# Nanobody design against a Microvirga DUF6152 family protein

Target sequence: MKYPLFGLFFSGALLTGGIAVAHHGWGSYDAARPISITSNVQRTSWENPHVTVVVSHQNKSWDAVLAPPFRMSARGLNPDLIKPGTPVQLEGYPSTRTDTEMRAERIIVGGKTYELR

Starting nanobody, numbered sequentially along the chain: QVQLQESGGGLVQAGGSLRLSCTVSGRTSSNYNMGWFRQAAGKGREFVAAMIWSSGSTYHTDSVKGRFTISKDSAKNTMYLQMNSLKPEDTAVYYCAHEDILDVDDEEEDEVNWGQGTQVTVSS

Backbone model:
């Protein structure tokens, strides 16, 4: 059983089957173009299906999709560790559909690296 | 599909102990997390403890650290939560959770599966 396909939208070179206007799968992010964002958290949403943070990158607000709350917790993260104002580094891939969105495969915060995959 | 069956809940005096079990059946992968969440009446579901199944690495929320211990029996596909020194504030429905971690190259969104819940009531 799979999570609903919403939250993010499919578009890009790999969308030949029209299946995915899916939204949370890694196939919606461009794995050929890794991105690293170092910023302070502006806002955090700790909700299913994914924790998200808003960060500033290149004078724009970016939405960064992190892991689901369960995985965040299982890896030792919690809302206080990524509250607004917290310095973070996000490493992942930009969305193929939305110019100022990325999904992080890891977050560096408080001197620690947390794998989100 | 994955199916989760909790057991071990019940009524216990403050200071007492219970052990919860969660048996996983159905299709499983080699890369998944298991965990316990709880929900007190009128509150949201909160994280209690989790384990990365393959490595056995565990994490417990601060309010239960030192009192609760998550463990597993891999041969039986069963996860446990040993709850010691129980307090009335531990009263809740406890849910087993299972999360597949899907392949990074060609994945659909990861799935979280929940058990039916088992009631734990701690009387003073």
């Amino acid at each position: 059983m799979k999570y609903p396909l919403f939250g993010l939208f499919f578009s890009g070179a790999l969308l030949t089957g029209g299946i995915a206007v899916a939204h949370h799968g890694w196939g919606s992010y461009d794995a050929a173009r890794p991105i690293s964002i170092t910023s302070n958290v502006q806002r955090t949403s700790w909700e299913n299906p994914h924790v998200t943070v808003v960060v500033s990158h290149q004078n724009k607000s970016w939405d960064a999709v992190l892991a689901p709350p369960f995985r965040m917790s299982a890896r030792g993260l919690n809302p206080d560790l990524i509250k607004p104002g917290t310095p973070v580094q996000l490493e992942g891939y930009p969305s193929t559909r939305t110019d100022t969105e990325m999904r992080a495969e890891r977050i560096i915060v408080g001197g620690k690296t947390y794998e989100l995959r | 599909q994955v199916q989760l069956q909790e057991s071990g809940g019940g009524l216990v005096q403050a200071g007492g102990s219970l052990r919860l079990s969660c048996t996983v059946s159905g299709r499983t992968s080699s890369n998944y997390n298991m965990g316990w969440f709880r929900q007190a009446a009128g509150k949201g579901r909160e994280f209690v403890a989790a384990m990365i199944w393959s490595s056995g690495s565990t994490y417990h929320t601060d309010s239960v650290k030192g009192r609760f211990t998550i463990s597993k029996d891999s041969a039986k596909n069963t996860m446990y939560l040993q709850m010691n020194s129980l307090k009335p504030e531990d009263t809740a429905v406890y849910y087993c959770a299972h999360e597949d971690i899907l392949d990074v190259d060609d994945e659909e969104e990861d799935e979280v599966n929940w058990g039916q819940g088992t009631q734990v009531t701690v009387s003073s």

All structures and binding effects here are predictions from modelled interfaces, not measurements.

## 1. I101W

For binding to the target, I101W is predicted to be neutral. In CDR3, I101 only grazes target R71, R75 and R117. Tryptophan rests against R71 and the pose shifts, but the larger surface brings no clear gain. The starting design remains the baseline.

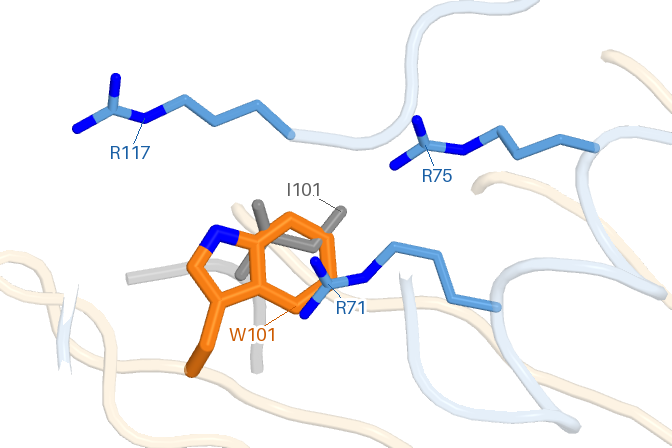
I101W near target R71, R75 and R117, with the old side chain gray, the new one orange and target residues blue. Only one of the repeated predictions is pictured each time, with dashes for its possible hydrogen bonds; a bond that most other predictions lack is treated as absent in the text.

## 2. Y59Q

Compared with the baseline, mutant Y59Q is predicted to bind better. In CDR2, tyrosine touches only target G76. The pose shifts, and glutamine also reaches A74 and R75 in the adjoining helix. A slimmer, flexible polar side chain may follow this helix end better than a rigid ring. This mutant becomes the baseline.

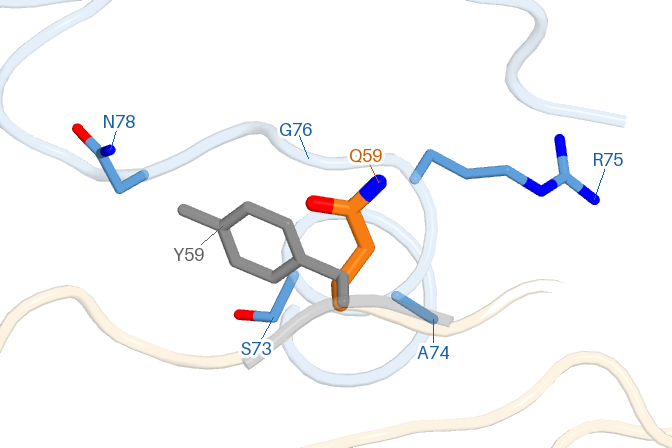
Y59Q beside target A74, R75 and G76.

## 3. Q59Y, V104T, D110E

Once Q59Y, V104T and D110E are in the sequence, affinity is expected to be lower. Tyrosine again touches only target G76. In CDR3, position 104 stays at the fringe near target W26, while E110 keeps the aspartate's salt bridge to target R71 but loses its contact with P68. Given mutant 2, the return to tyrosine probably contributes. The baseline stays.

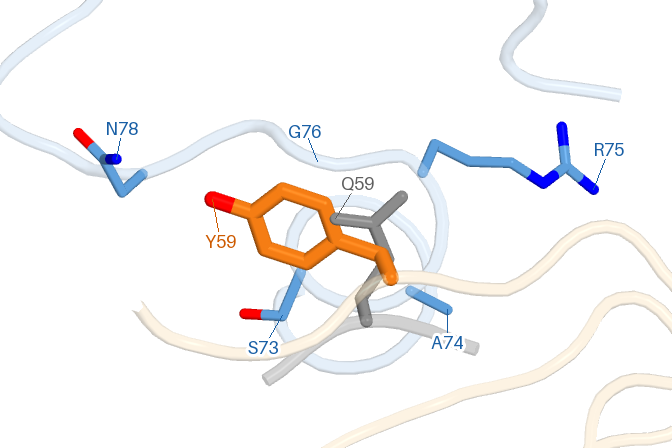
Q59Y beside target A74, R75 and G76.

## 4. D106N

D106N has a neutral predicted effect on binding. This CDR3 position loses its backbone hydrogen bond with target W26 and has no steady contact left, while binder Q59 slips off target R75. Neither contact appears essential, and the edit is not kept.

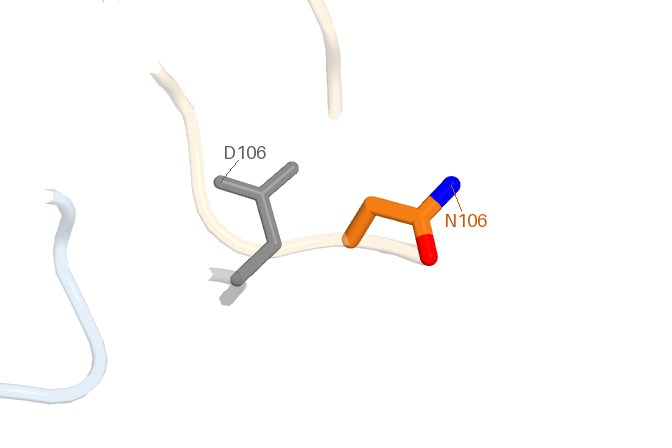
D106N, with the old binder laid onto the new pose and no target residue close enough to draw.

## 5. N33G

Against the baseline, mutant N33G is predicted to be far worse. In CDR1, N33 lies against target F70 and A74, and with glycine the model finds no reliable binding pose. Removing the side chain probably leaves a gap against the helix and may loosen CDR1. Asparagine stays.

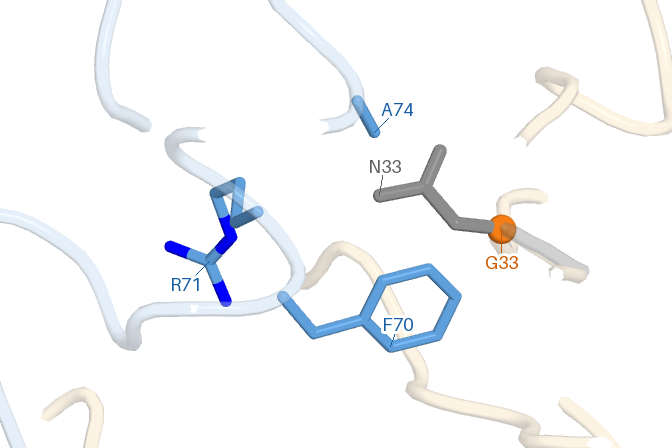
N33G laid onto the baseline pose, near target F70, R71 and A74.

## 6. N33D, E109F

With N33D and E109F in place, affinity is expected to be higher. Aspartate, similar in size to asparagine, keeps the contacts with target F70 and A74 and adds a salt bridge to R75. CDR3 position 109 has no steady contact before or after, and binder E99 loses its salt bridge to target R71. The new charge pair is the likelier source of the gain, though neither edit is tested alone. Both enter the baseline.

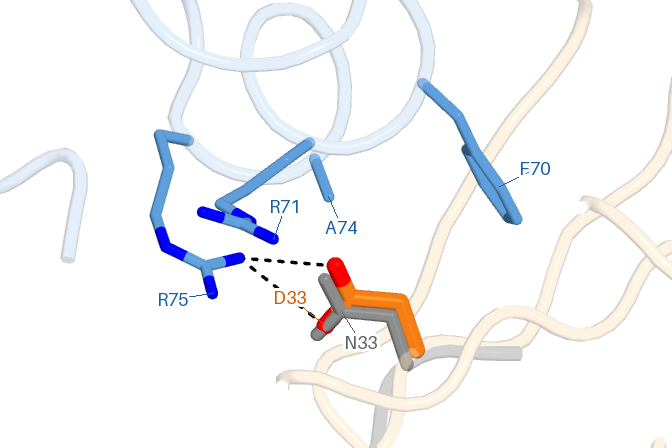
N33D among target F70, R71, A74 and R75.

## 7. G35A, I52F, D110V

For binding, G35A, I52F and D110V are predicted to be strongly detrimental together. A35 in CDR1 presses on target F70, which glycine only brushes. F52 in CDR2 keeps the contact with target R75, and V110 keeps P68 but cannot form a salt bridge with R71.

The pose shifts. Binder D33 and E99 gain salt bridges to target R71, and binder D106 gains a backbone hydrogen bond to target G25. Binder Q59 loses target A74, and binder D103 loses its salt bridge to target R117. Added bulk may displace the helix, but no single edit can be blamed. The baseline holds.

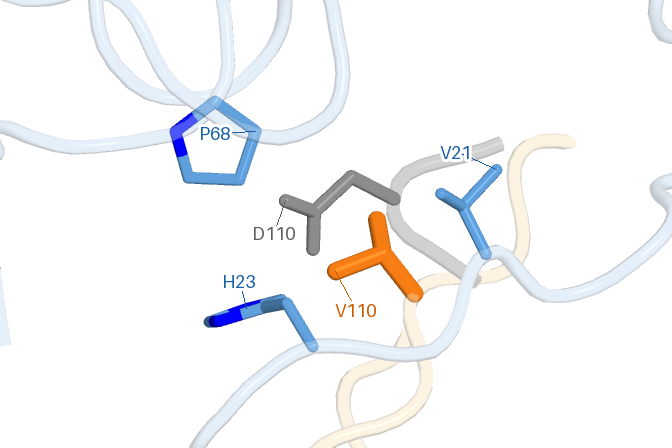
D110V near target V21, H23 and P68, with the old binder laid onto the new pose.

## 8. V112I

Mutant V112I and the baseline are predicted to be about equivalent. Both hydrophobic side chains meet target F70 from CDR3, and binder E99 picks up a contact with target P68. The extra carbon seems to fit without adding much, so valine stays.

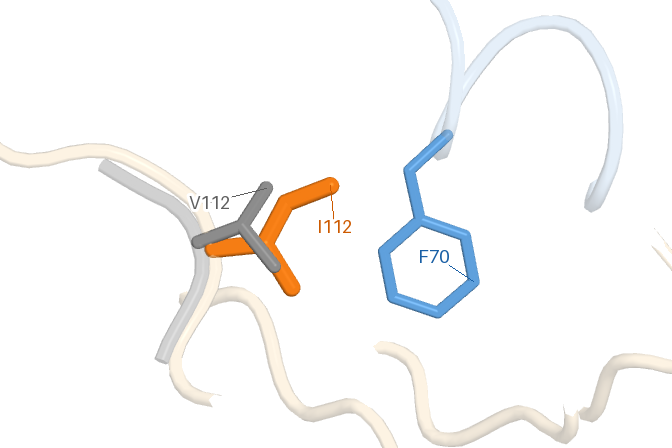
V112I beside target F70.

## 9. G35L, V104T, E111F

Once G35L, V104T and E111F are introduced, expected affinity is much lower. No dependable pose emerges. In the baseline, G35 grazes target F70, V104 grazes target W26, and E111 in CDR3 has no steady partner. Leucine may crowd F70, which would fit mutant 7, but neither mutant isolates position 35. All three edits are dropped.

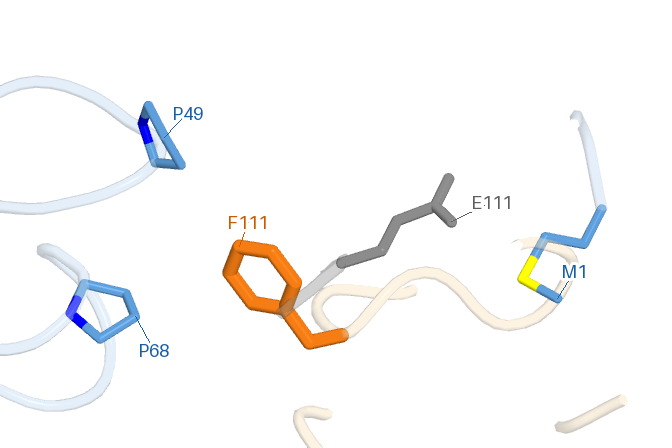
E111F laid onto the baseline pose, near target M1, P49 and P68.

## 10. E99D, D105R, V112T

The CDR3 edits E99D, D105R and V112T are predicted to be highly detrimental to binding. The complex cannot be modelled with confidence. Baseline E99 and V112 both touch target F70, and D105 touches target G27. Shortening one neighbour of F70 and making another polar may weaken its packing, while R105 brings positive charge toward an arginine-rich site. The baseline is unchanged.

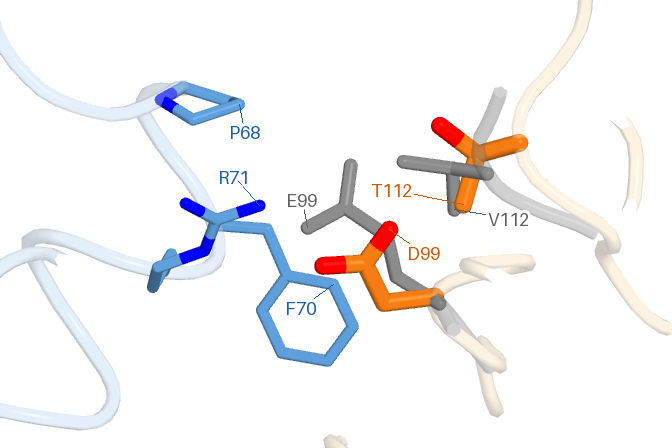
E99D and V112T laid onto the baseline pose, near target P68, F70 and R71.

## 11. A50L, A97M

Relative to the baseline, the mutant with A50L and A97M is predicted to be far worse. A50 in CDR2 sits against target A74, and A97 in CDR3 against target F70. With both enlarged, there is no convincing pose, suggesting that at least one must stay small to admit the helix. Both alanines are retained.

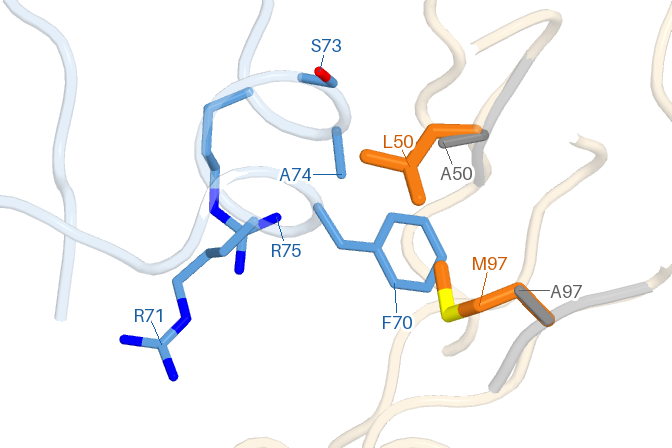
A50L and A97M laid onto the baseline pose, near target F70, S73 and A74.

## 12. D33A, Q59Y

With D33A and Q59Y in the sequence, affinity is expected to fall sharply. The pose becomes uncertain. Alanine cannot reproduce D33's salt bridge to target R75 and offers less surface to F70 and A74. Tyrosine replaces the glutamine spanning target A74 to G76. Mutants 2 and 5 suggest that both edits contribute, and neither is kept.

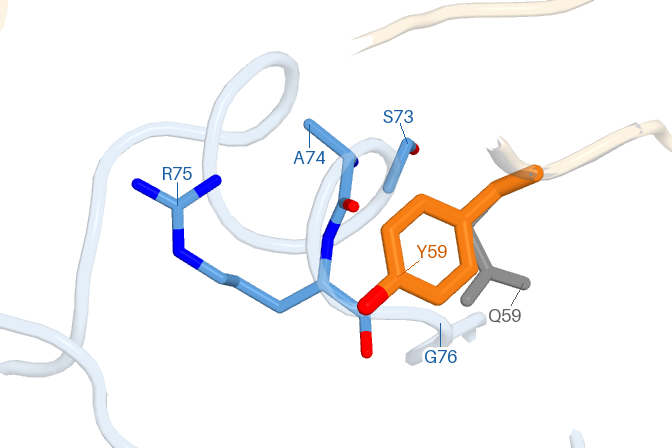
Q59Y laid onto the baseline pose, near target A74, R75 and G76.

## 13. F109E, D110G, V112I

For binding to the target, F109E, D110G and V112I are predicted to be beneficial together. Where F109 has no steady contact, the restored glutamate lies against target H50 and P68 and forms salt bridges with R71 and R103. G110 gives up the aspartate's contacts with target P68 and R71, and I112 stays on target F70.

E109 thus takes over its neighbour's partners and adds more, perhaps helped by glycine's flexibility. V112I alone is neutral in mutant 8, which points to the other two edits without separating them. All three enter the baseline.

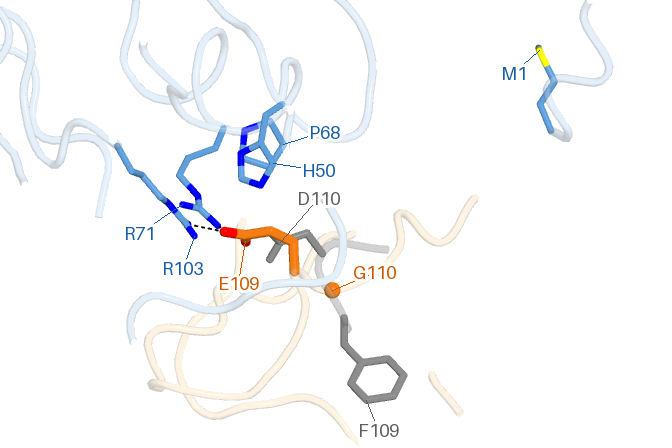
F109E and D110G near target H50, P68, R71 and R103.

## 14. I52W, H98V, I101D

Set against the baseline, the mutant with I52W, H98V and I101D is predicted to be much worse. W52 still meets target R75, and CDR3 position 98 still only skims target F70, but D101 loses isoleucine's contact with target R71. As the pose shifts, binder D105 loses its backbone hydrogen bond to target G27, and binder E109 leaves target H50 and P68. An aromatic at 52 may be too bulky, as in mutant 7, though other edits accompany it both times. The baseline stands.

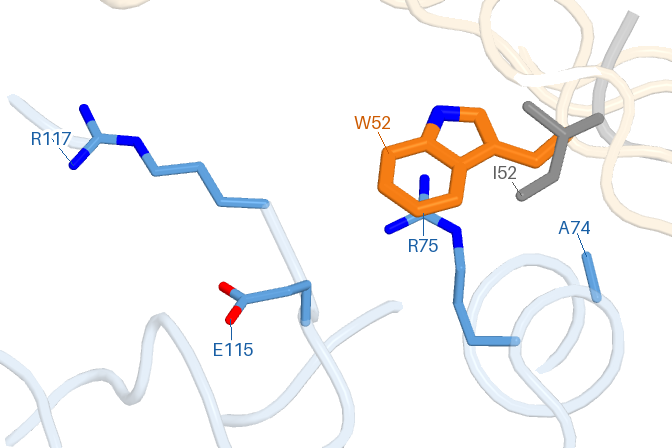
I52W near target A74, R75, E115 and R117.

## 15. E99D

Once E99D is in the sequence, affinity is expected to be lower. Both acids touch target F70, so the contacts do not explain the loss. The longer glutamate may cover the ring better. E99 stays.

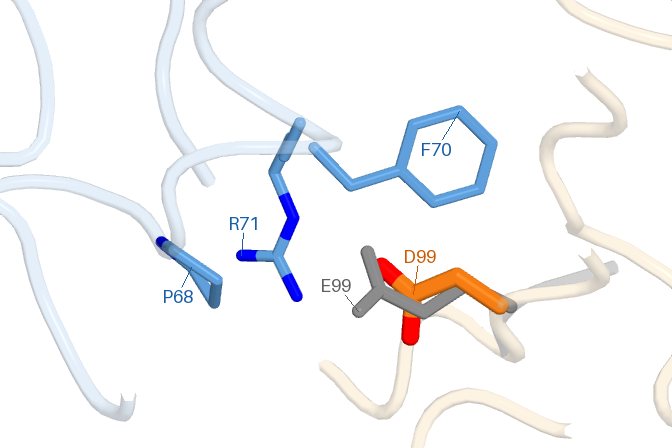
E99D near target P68, F70 and R71.

## 16. D33W, D105H

D33W and D105H are predicted to harm binding severely. No trustworthy pose is found. Tryptophan removes the charge that pairs with target R75 and may be too large beside F70 and A74. Histidine may also disturb the backbone hydrogen bonds that D105 makes with target W26 and G27. Both aspartates are retained.

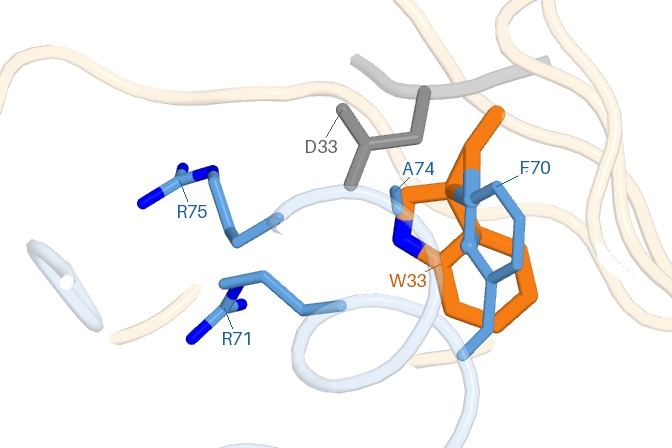
D33W near target F70, R71, A74 and R75.

## 17. A50S, I52P, V104R

Compared with the baseline, the mutant with A50S, I52P and V104R is predicted to be far worse. It has no well-defined pose. Baseline A50 touches target A74, I52 touches target R75, and V104 brushes target G25 and W26. Serine adds polarity to a close contact, proline may distort CDR2, and arginine may repel the target's arginines. These effects cannot be separated, and none of the edits is kept.

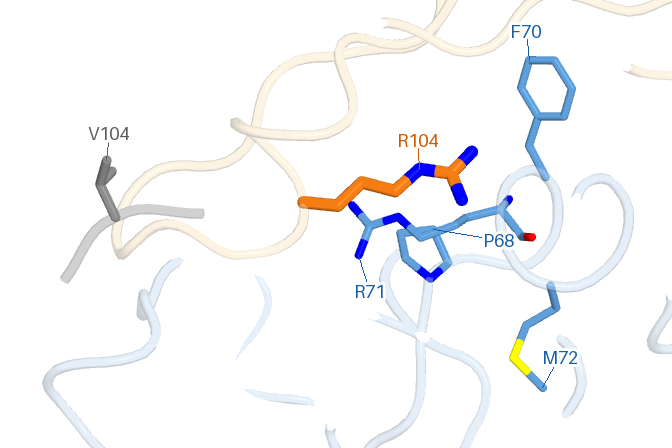
V104R laid onto the baseline pose, near target P68, F70, R71 and M72.

## Final design and what the target wants

The best design is mutant 13, which differs from the start by N33D, Y59Q, D110G and V112I. It is predicted to bind far better than the start, with a confidently modelled interface.

Final sequence: QVQLQESGGGLVQAGGSLRLSCTVSGRTSSNYDMGWFRQAAGKGREFVAAMIWSSGSTQHTDSVKGRFTISKDSAKNTMYLQMNSLKPEDTAVYYCAHEDILDVDDEEEGEINWGQGTQVTVSS

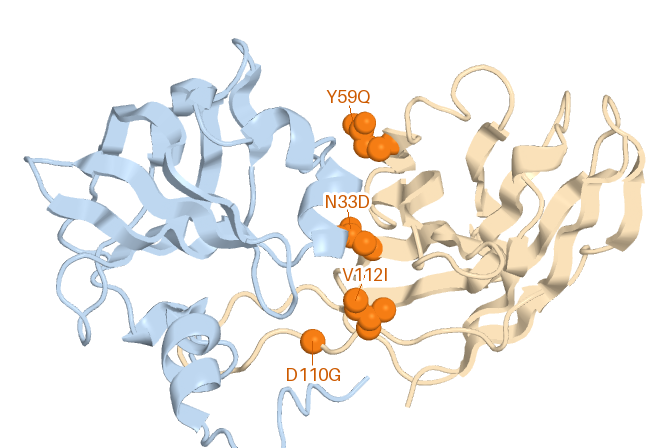
The final complex, with the target pale blue, the binder pale orange and side chains that differ from the start as orange spheres.

The predictions favor a close fit around the target helix running from F70 to R75. Target F70 is surrounded by binder D33, framework F37, A97, E99 and I112. Glutamate is preferred to aspartate at 99, and either valine or isoleucine serves at 112. Further along, binder F47 meets target S73, A50 meets A74 and I52 meets R75. At binder position 59, glutamine is favored over tyrosine for spanning the end of the helix.

They also favor well-placed acids facing the target's arginines: binder D33 with R75, D103 with R117, and E109 with R71 and R103, the last alongside glycine at 110. Binder I101 rests on target R71, E108 touches target H23, and the D105 backbone bonds to target W26 and G27.

The clearest things to avoid are glycine at binder position 33 and a shorter acid at 99. On weaker evidence from combined edits, the predictions also disfavor alanine or tryptophan at 33, more bulk at 35, 50 or 97, aromatics or proline at 52, and arginine at 104 or 105.